# Nanobody edits against a T9SS type A sorting domain

The site on this T9SS type A sorting domain-containing protein from Carboxylicivirga posed a mixed chemical problem. Its strands set greasy side chains among arginines and lysines, beside a loop with exposed backbone groups. A binder had to cover the nonpolar surface without stranding the polar groups.

Target sequence: MVTLTGVSTLATNLSNEDLYKSLKVYPNPVINEMTIDITNDMAKQIRVFNSTGRIVKAFVQSNELNSIPMGDLPQGIYFLQIKLESSDTTLTRKIVKR

Starting nanobody (VHH): QVQLQESGGGLVQAGGSLRLSCAASRSISNILATNWYRQPPGMQRELVATIFVLDYITYADSVKGRFTISRDRARNTVYLQMNSLKPEDTGVYYCNAVRASKSWNTNYDYWGQGTQVTVSS

In silico complex, binder last:
Amino acid sequence: MVTLTGVSTLATNLSNEDLYKSLKVYPNPVINEMTIDITNDMAKQIRVFNSTGRIVKAFVQSNELNSIPMGDLPQGIYFLQIKLESSDTTLTRKIVKR
Amino acid sequence: QVQLQESGGGLVQAGGSLRLSCAASRSISNILATNWYRQPPGMQRELVATIFVLDYITYADSVKGRFTISRDRARNTVYLQMNSLKPEDTGVYYCNAVRASKSWNTNYDYWGQGTQVTVSS
């Protein structure tokens, strides 16, 4: 039902677990590109950190930004952070770059 | 201005233990990672351990199984428990906190002054 999904985008009432489930990032492990799929919301800002917490990629919101090129990065562990458009909530996901 | 202060270093015999502390003078918002580095005598600074914003932890291979990093958010402190110490662990240990800028696309670094660890054979 569209209304339920629309209401859930009012993230002010969502728990952290519900917000975590609203974000899907794949494939993981990733080789070339990872897809960011957010239920009923949009990414305001996206950033990727390397294994020491340094930002290696950063993007400002775009209607069409739903994939992140990863092919230029060395193999290793990275972290993806996404700030949601509907709130100041930041979601974080561990990414394995192969 | 936020300051980091390391403590807990000293002289210890091989096989011994030390616990280092990295205390922030006040809470730092938007910390992405806190790192421990060490600089052995006459050598370049090297990464030892990292604790990330979601408590994901990594270690240098040379210290895995012997060192443990942890965090106490209430005290604004990150710890490095060092067990089974070896002479090659000798060096100045530095903590480094990395935070995001307001623009979200650059890092700011905070560094402590360092604490000496000396492991005698």
């Amino acid at each position: 039902m569209v209304t339920l999904t629309g209401v859930s985008t009012l993230a002010t009432n969502l728990s952290n677990e519900d917000l975590y489930k609203s974000l899907k990032v794949y494939p993981n492990p990733v080789i070339n590109e990872m897809t960011i799929d957010i239920t009923n919301d949009m990414a305001k800002q996206i950033r990727v950190f390397n294994s020491t917490g340094r930002i290696v990629k950063a993007f400002v919101q775009s209607n069409e930004l739903n994939s992140i090129p990863m092919g230029d990065l060395p193999q290793g562990i990275y972290f993806l952070q996404i700030k949601l458009e509907s709130s100041d909530t930041t979601l974080t996901r561990k990414i394995v770059k192969r | 201005q936020v300051q980091l202060q390391e403590s807990g270093g000293g002289l210890v015999q091989a096989g011994g233990s030390l616990r280092l502390s990295c205390a922030a003078s006040r809470s730092i918002s938007n910390i992405l990672a806190t790192n421990w580095y060490r600089q052995p005598p006459g050598m370049q600074r090297e990464l030892v351990a990292t604790i990330f914003v979601l408590d994901y932890i990594t270690y240098a291979d040379s210290v895995k199984g012997r060192f443990t990093i942890s965090r106490d958010r209430a005290r604004n402190t990150v710890y490095l428990q060092m067990n089974s110490l070896k002479p090659e662990d000798t060096g100045v240990y530095y903590c480094n906190a990395v935070r995001a800028s307001k623009s979200w696309n650059t890092n700011y670094d905070y560094w402590g002054q360092g604490t000496q660890v000396t492991v005698s054979s």

Numbering runs sequentially along each chain. All structures and outcomes were computed rather than measured, so every effect on binding is a prediction.

## Candidate 1: W104D + D109Q

W104D + D109Q was predicted to weaken binding. In CDR3, Trp104 had covered target Gln45, Ile46, Arg47, Gln81, Lys83 and Thr90, while Asp109 formed a salt bridge with target Arg54. Aspartate lacks the ring's breadth and glutamine lacks the charge, so either could have mattered. No reliable pose emerged.

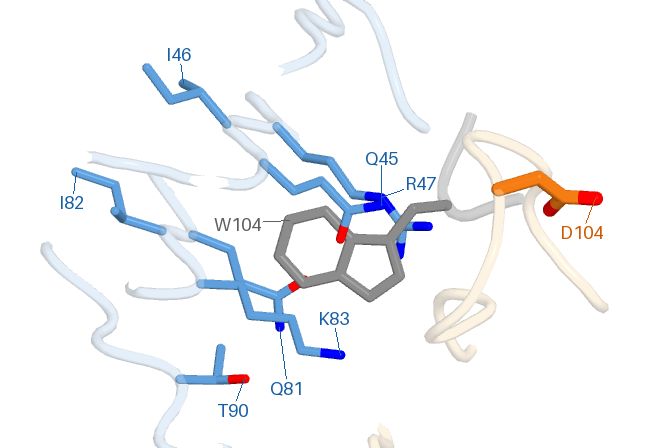
W104D, with the old side chain gray, the new one orange, and target residues including Gln45, Arg47 and Lys83 blue. Here and below, any dashes link polar atoms that lie close in one sampled model; the text counts only contacts that most of the models share.

## Candidate 2: V98L + N105M

The calculation disfavored V98L + N105M. Within CDR3, Val98 had rested against target Arg54, and Asn105 had grazed target Ile55 and Ala58. The longer replacements may have fitted poorly, but the complex was too uncertain to tell.

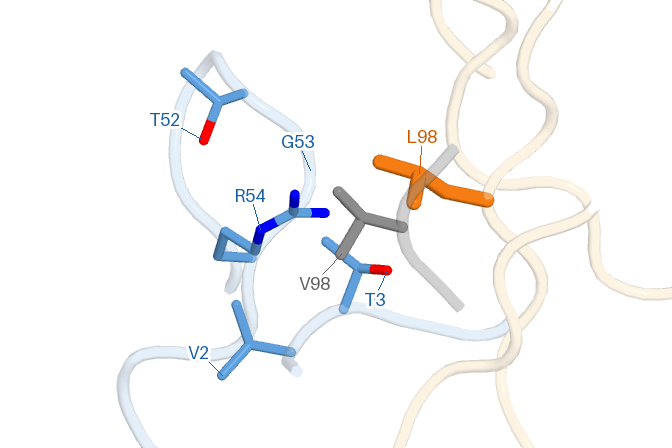
V98L beside target Thr52, Gly53 and Arg54.

## Candidate 3: S101T + Y108E

S101T + Y108E was favored and became the running best. Neither CDR3 position had held a steady contact, and afterward Thr101 only brushed target Arg47. Elsewhere, binder Trp104 left target Thr90 but gained hydrogen bonds with Ile46 and Arg47, and binder Asn107 gained one to the target's Gly53 backbone. The benefit may therefore have come from a reseated loop.

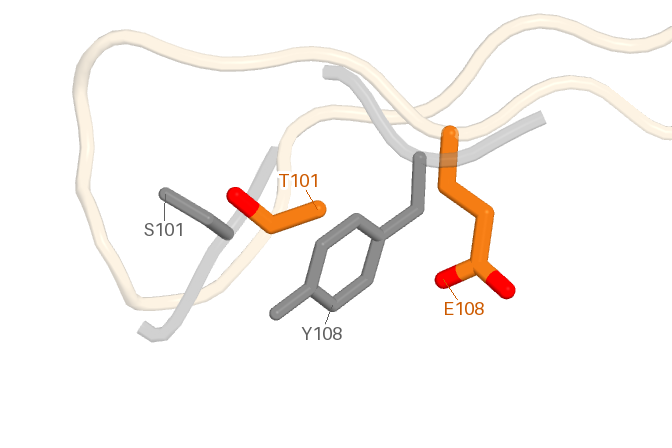
S101T + Y108E, with no target residue close enough to draw.

## Candidate 4: L54Y + N107R

Predicted binding fell sharply with L54Y + N107R. Leu54 in CDR2 had touched target Thr92, and Asn107 in CDR3 had hydrogen-bonded to the backbone of target Gly53 and Ile55. Arginine could have disrupted those bonds and repelled target Arg54, although without a dependable pose the tyrosine could not be cleared.

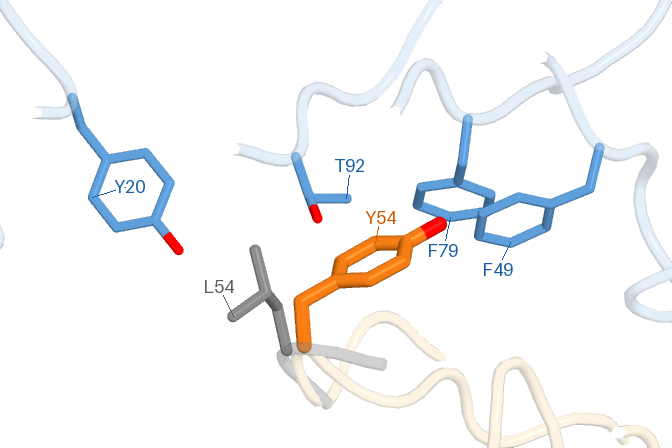
L54Y laid onto the earlier pose, near target Phe49, Phe79 and Thr92.

## Candidate 5: A33H + V53E

A33H + V53E was strongly disfavored. Ala33 in CDR1 had lain at the edge of target Thr52 and Gly53, and Val53 in CDR2 near target Phe49 and Thr92. Histidine may have crowded the loop, or glutamate may have suffered beside an aromatic ring. The modeling settled on no clear arrangement.

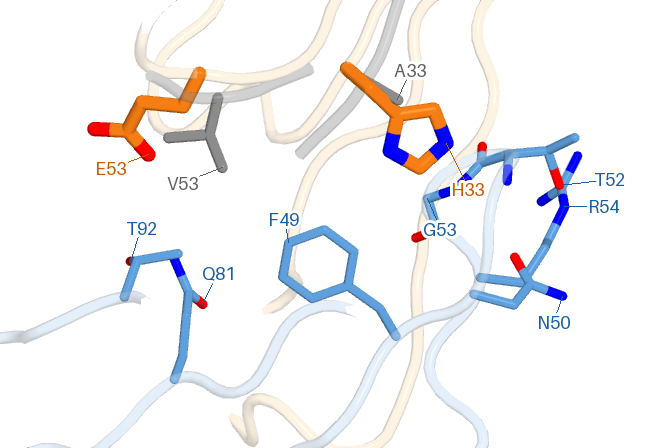
A33H + V53E laid onto the earlier pose, near target Phe49, Thr52, Gly53 and Thr92.

## Candidate 6: N105D + D109Q

N105D + D109Q was expected to weaken binding. It put a charge at a CDR3 position bordering nonpolar target Ile55 and Ala58, and again removed the acidic partner of target Arg54. Both were plausible costs, though the pose remained unresolved.

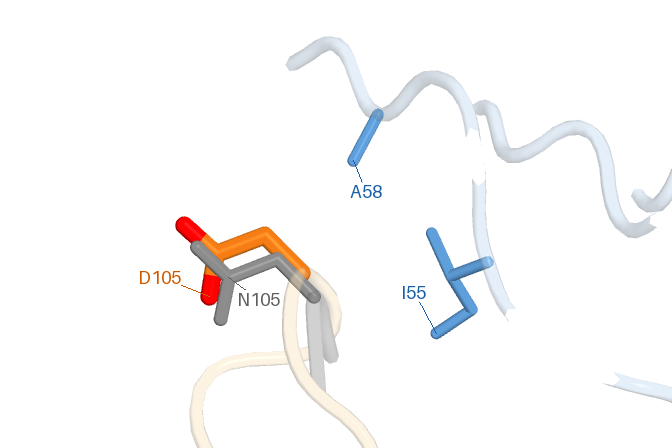
N105D near target Ile55 and Ala58.

## Candidate 7: T58V + T101V

T58V + T101V left predicted binding about the same and was not kept. Exchanging a hydroxyl for a methyl let CDR2 position 58 pack against target Phe79, while Val101 in CDR3 lost the faint contact with target Arg47. Binder Thr50 gained a hydrogen bond to the target's Ser51 backbone, but binder Leu54 and Tyr56 released target Thr92 and Lys94. Gains and losses apparently balanced.

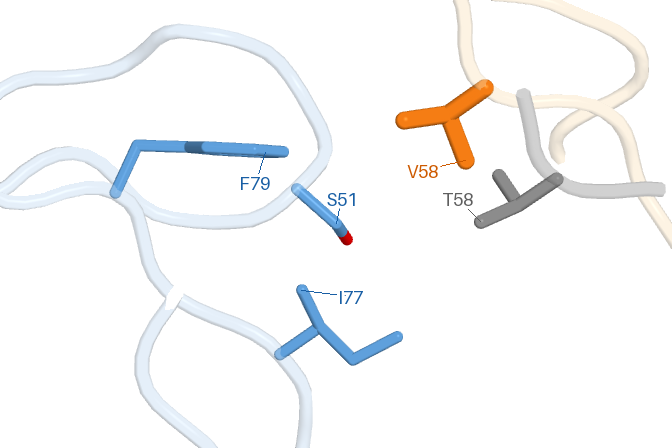
T58V beside target Ser51, Ile77 and Phe79.

## Candidate 8: T50R + D109S

The calculation weighed heavily against T50R + D109S. Thr50 in CDR2 had skimmed target Ser51, where a long arginine might not fit, and serine could not preserve the salt bridge to target Arg54. Both edits also added net positive charge against a basic site. No credible pose was found.

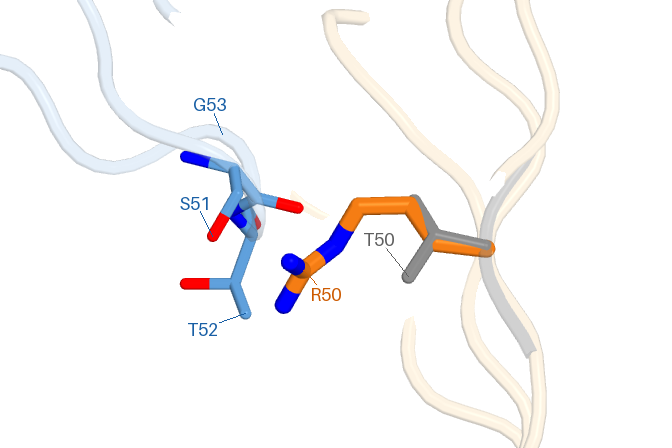
T50R laid onto the earlier pose, beside target Ser51, Thr52 and Gly53.

## Candidate 9: L32F + D109A

L32F + D109A was predicted to weaken binding greatly. Leu32 in CDR1 had nestled against target Phe49, Gly53 and Ile55. Phenylalanine preserved its hydrophobic character, whereas alanine abolished the charge pairing with target Arg54. That made the latter the likelier cause, though the binder could not be placed with confidence.

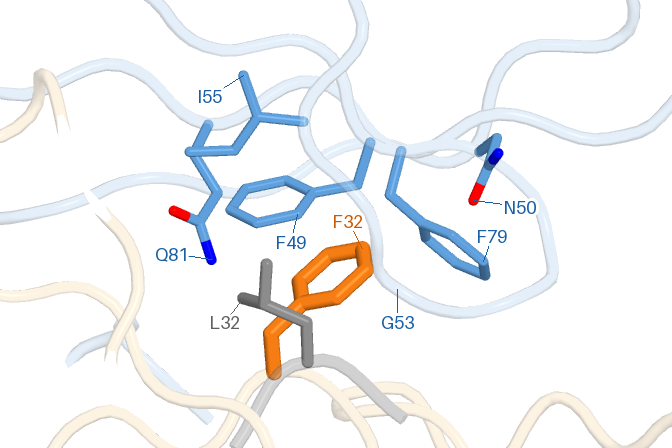
L32F near target Phe49, Gly53 and Ile55.

## Candidate 10: N30D + N105T

N30D + N105T was predicted to strengthen binding and became the running best. CDR1 position 30 made no steady contact before or after. Thr105 turned a glancing approach to target Ala58 into packing, although binder Trp104 lost its hydrogen bond to target Ile46. A compact, methyl-bearing side chain may have suited this spot better than methionine or aspartate, but the added charge of Asp30 could also have helped.

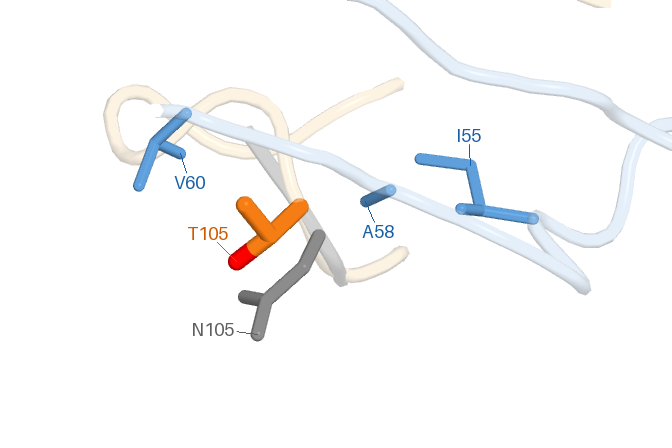
N105T beside target Ile55, Ala58 and Val60.

## Candidate 11: K102P

The calculation favored K102P, and it was carried forward. Neither lysine nor proline held a steady target contact, so the contacts did not explain this single edit. Proline may have stiffened CDR3, or losing a positive charge may have eased the approach to the basic site.

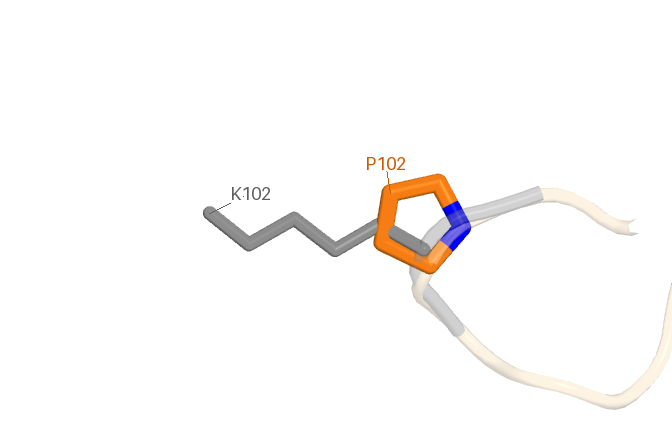
K102P, with no target residue near enough to show.

## Candidate 12: A33N + N96P

A large predicted loss of binding followed A33N + N96P. Asparagine added bulk where Ala33 had bordered target Thr52 and Gly53. Asn96 had only brushed target Arg54, but proline removes a backbone hydrogen-bond donor and could have distorted the base of CDR3. No trustworthy pose was available to test either idea.

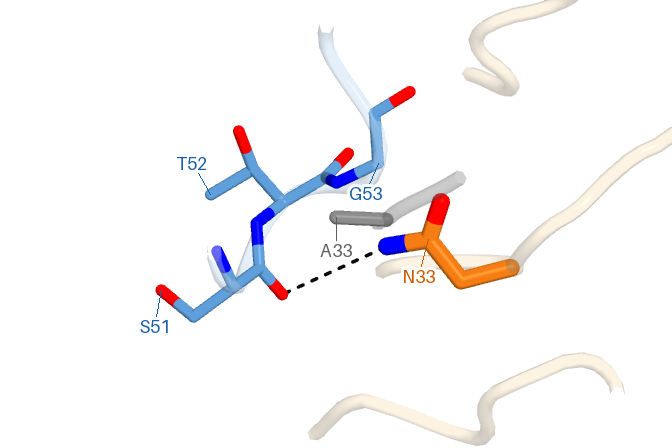
A33N beside target Ser51, Thr52 and Gly53.

## Candidate 13: L32Y + F52W

L32Y + F52W was neither favored nor disfavored, so the running best stood. The pose shifted, and Tyr32 kept target Phe49 but exchanged Gly53 and Ile55 for Val2 and hydrogen bonds to Arg47 and Gln81. In CDR2, Trp52 retained phenylalanine's contacts with target Ser51 and Phe79, added Phe49 and Gly53, and hydrogen-bonded to the Ser51 backbone. The larger rings were accommodated, yet their extra contacts brought no predicted gain.

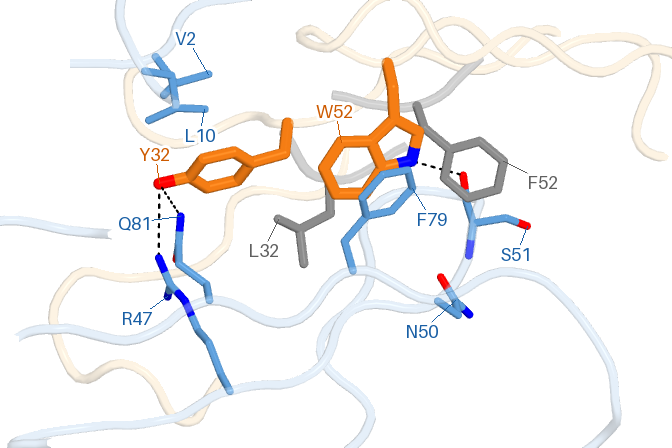
L32Y + F52W near target Val2, Arg47, Ser51, Phe79 and Gln81.

## Candidate 14: F52I + L54F

Binding was predicted to strengthen with F52I + L54F, which became the running best. In CDR2, Ile52 kept target Ser51 and Phe79 and also reached Phe49, while Phe54 replaced leucine against target Thr92. Binder Ala33 settled onto target Thr52, and binder Trp104 regained target Thr90. Redistributing hydrophobic bulk may have improved the seating, but neither edit was tested alone.

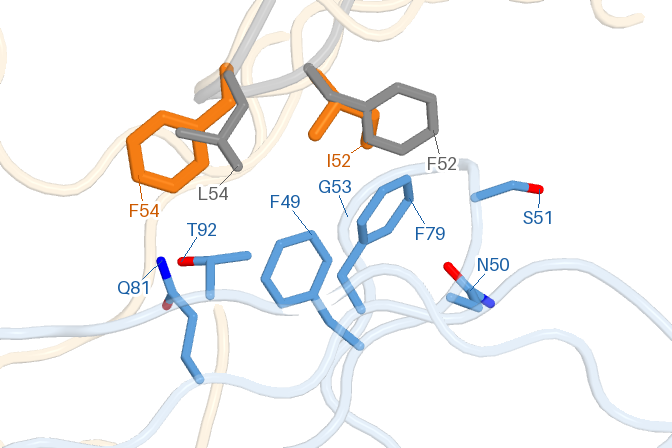
F52I + L54F beside target Phe49, Ser51, Phe79 and Thr92.

## Candidate 15: L32K + A33T

L32K + A33T was disfavored by a wide margin. Lys32 lost leucine's packing against target Phe49, Gly53 and Ile55, and Thr33 contacted target Gly53 instead of Thr52. Binder Ile52 also lost target Phe49, and a new hydrogen bond from binder Asn96 to target Arg54 did not compensate. Uncovering the hydrophobic patch was a plausible cause, as was enlarging position 33.

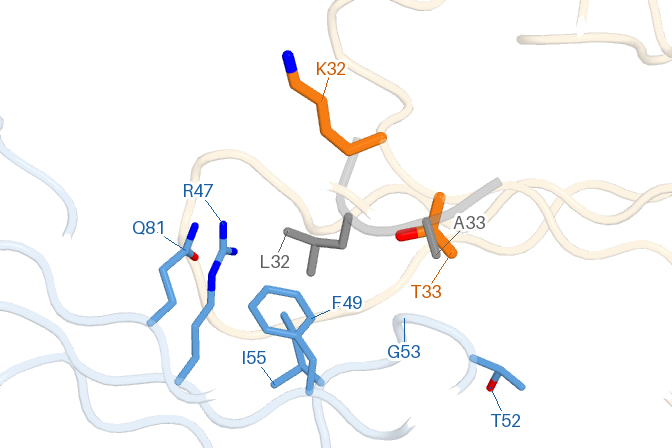
L32K + A33T near target Phe49, Thr52, Gly53 and Ile55.

## Candidate 16: S103T + D109K

S103T + D109K was predicted to weaken binding. Threonine, like serine, only skimmed target Gln45 and Val60. Lys109 lost the salt bridge to target Arg54, and binder Val98 lost that arginine too. Charge reversal was the more likely explanation.

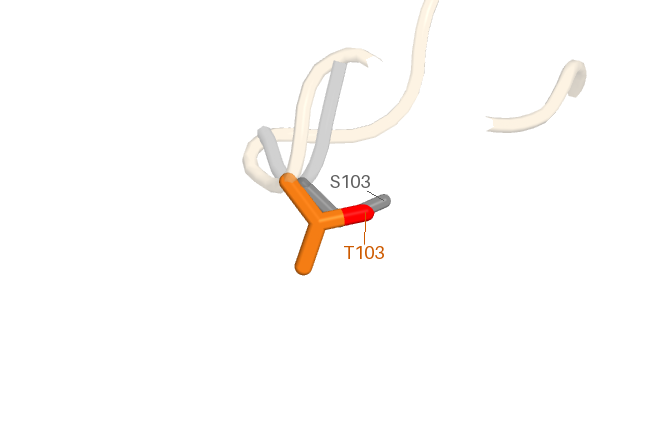
S103T, with no target residue within drawing range.

## The resulting design

Candidate 14 was the overall best, carrying N30D + F52I + L54F + S101T + K102P + N105T + Y108E. The calculation strongly favored it over the start, with moderate confidence in its interface.

Final sequence: QVQLQESGGGLVQAGGSLRLSCAASRSISDILATNWYRQPPGMQRELVATIIVFDYITYADSVKGRFTISRDRARNTVYLQMNSLKPEDTGVYYCNAVRATPSWTTNEDYWGQGTQVTVSS

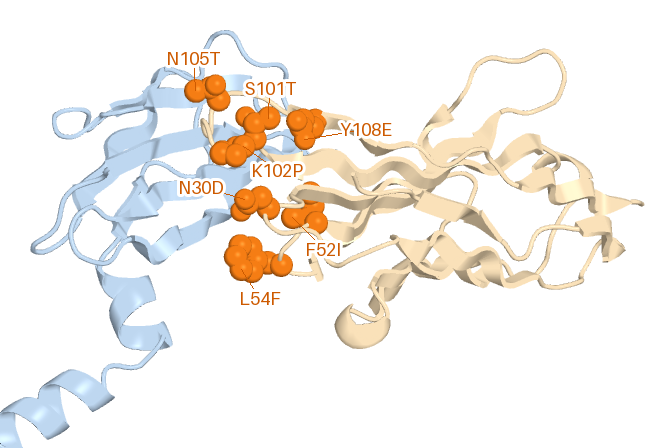
The whole final complex, with the target pale blue, the binder pale orange and side chains differing from the start as orange spheres.

## What this target wants

Along the target's strands, the predictions favored hydrophobic cover: binder Leu32 and Ile52 on Phe49, Phe54 on Thr92, Tyr56 across Ile77, Phe79 and Lys94, and the broad ring of Trp104 between Arg47 and Lys83. Compact Thr105 suited target Ala58, and proline was favored at binder position 102 without a steady contact.

At the target's loop, the favored designs kept binder Asn35 and Asn107 as backbone hydrogen-bond partners, Ala33 and framework Leu47 against Thr52, and Val98 and acidic Asp109 against Arg54.

The predictions argued against replacing binder Asp109, enlarging Ala33 or introducing lysine or arginine at the interface. Every candidate with such an edit was disfavored, although each carried a second edit, so these remain inferences.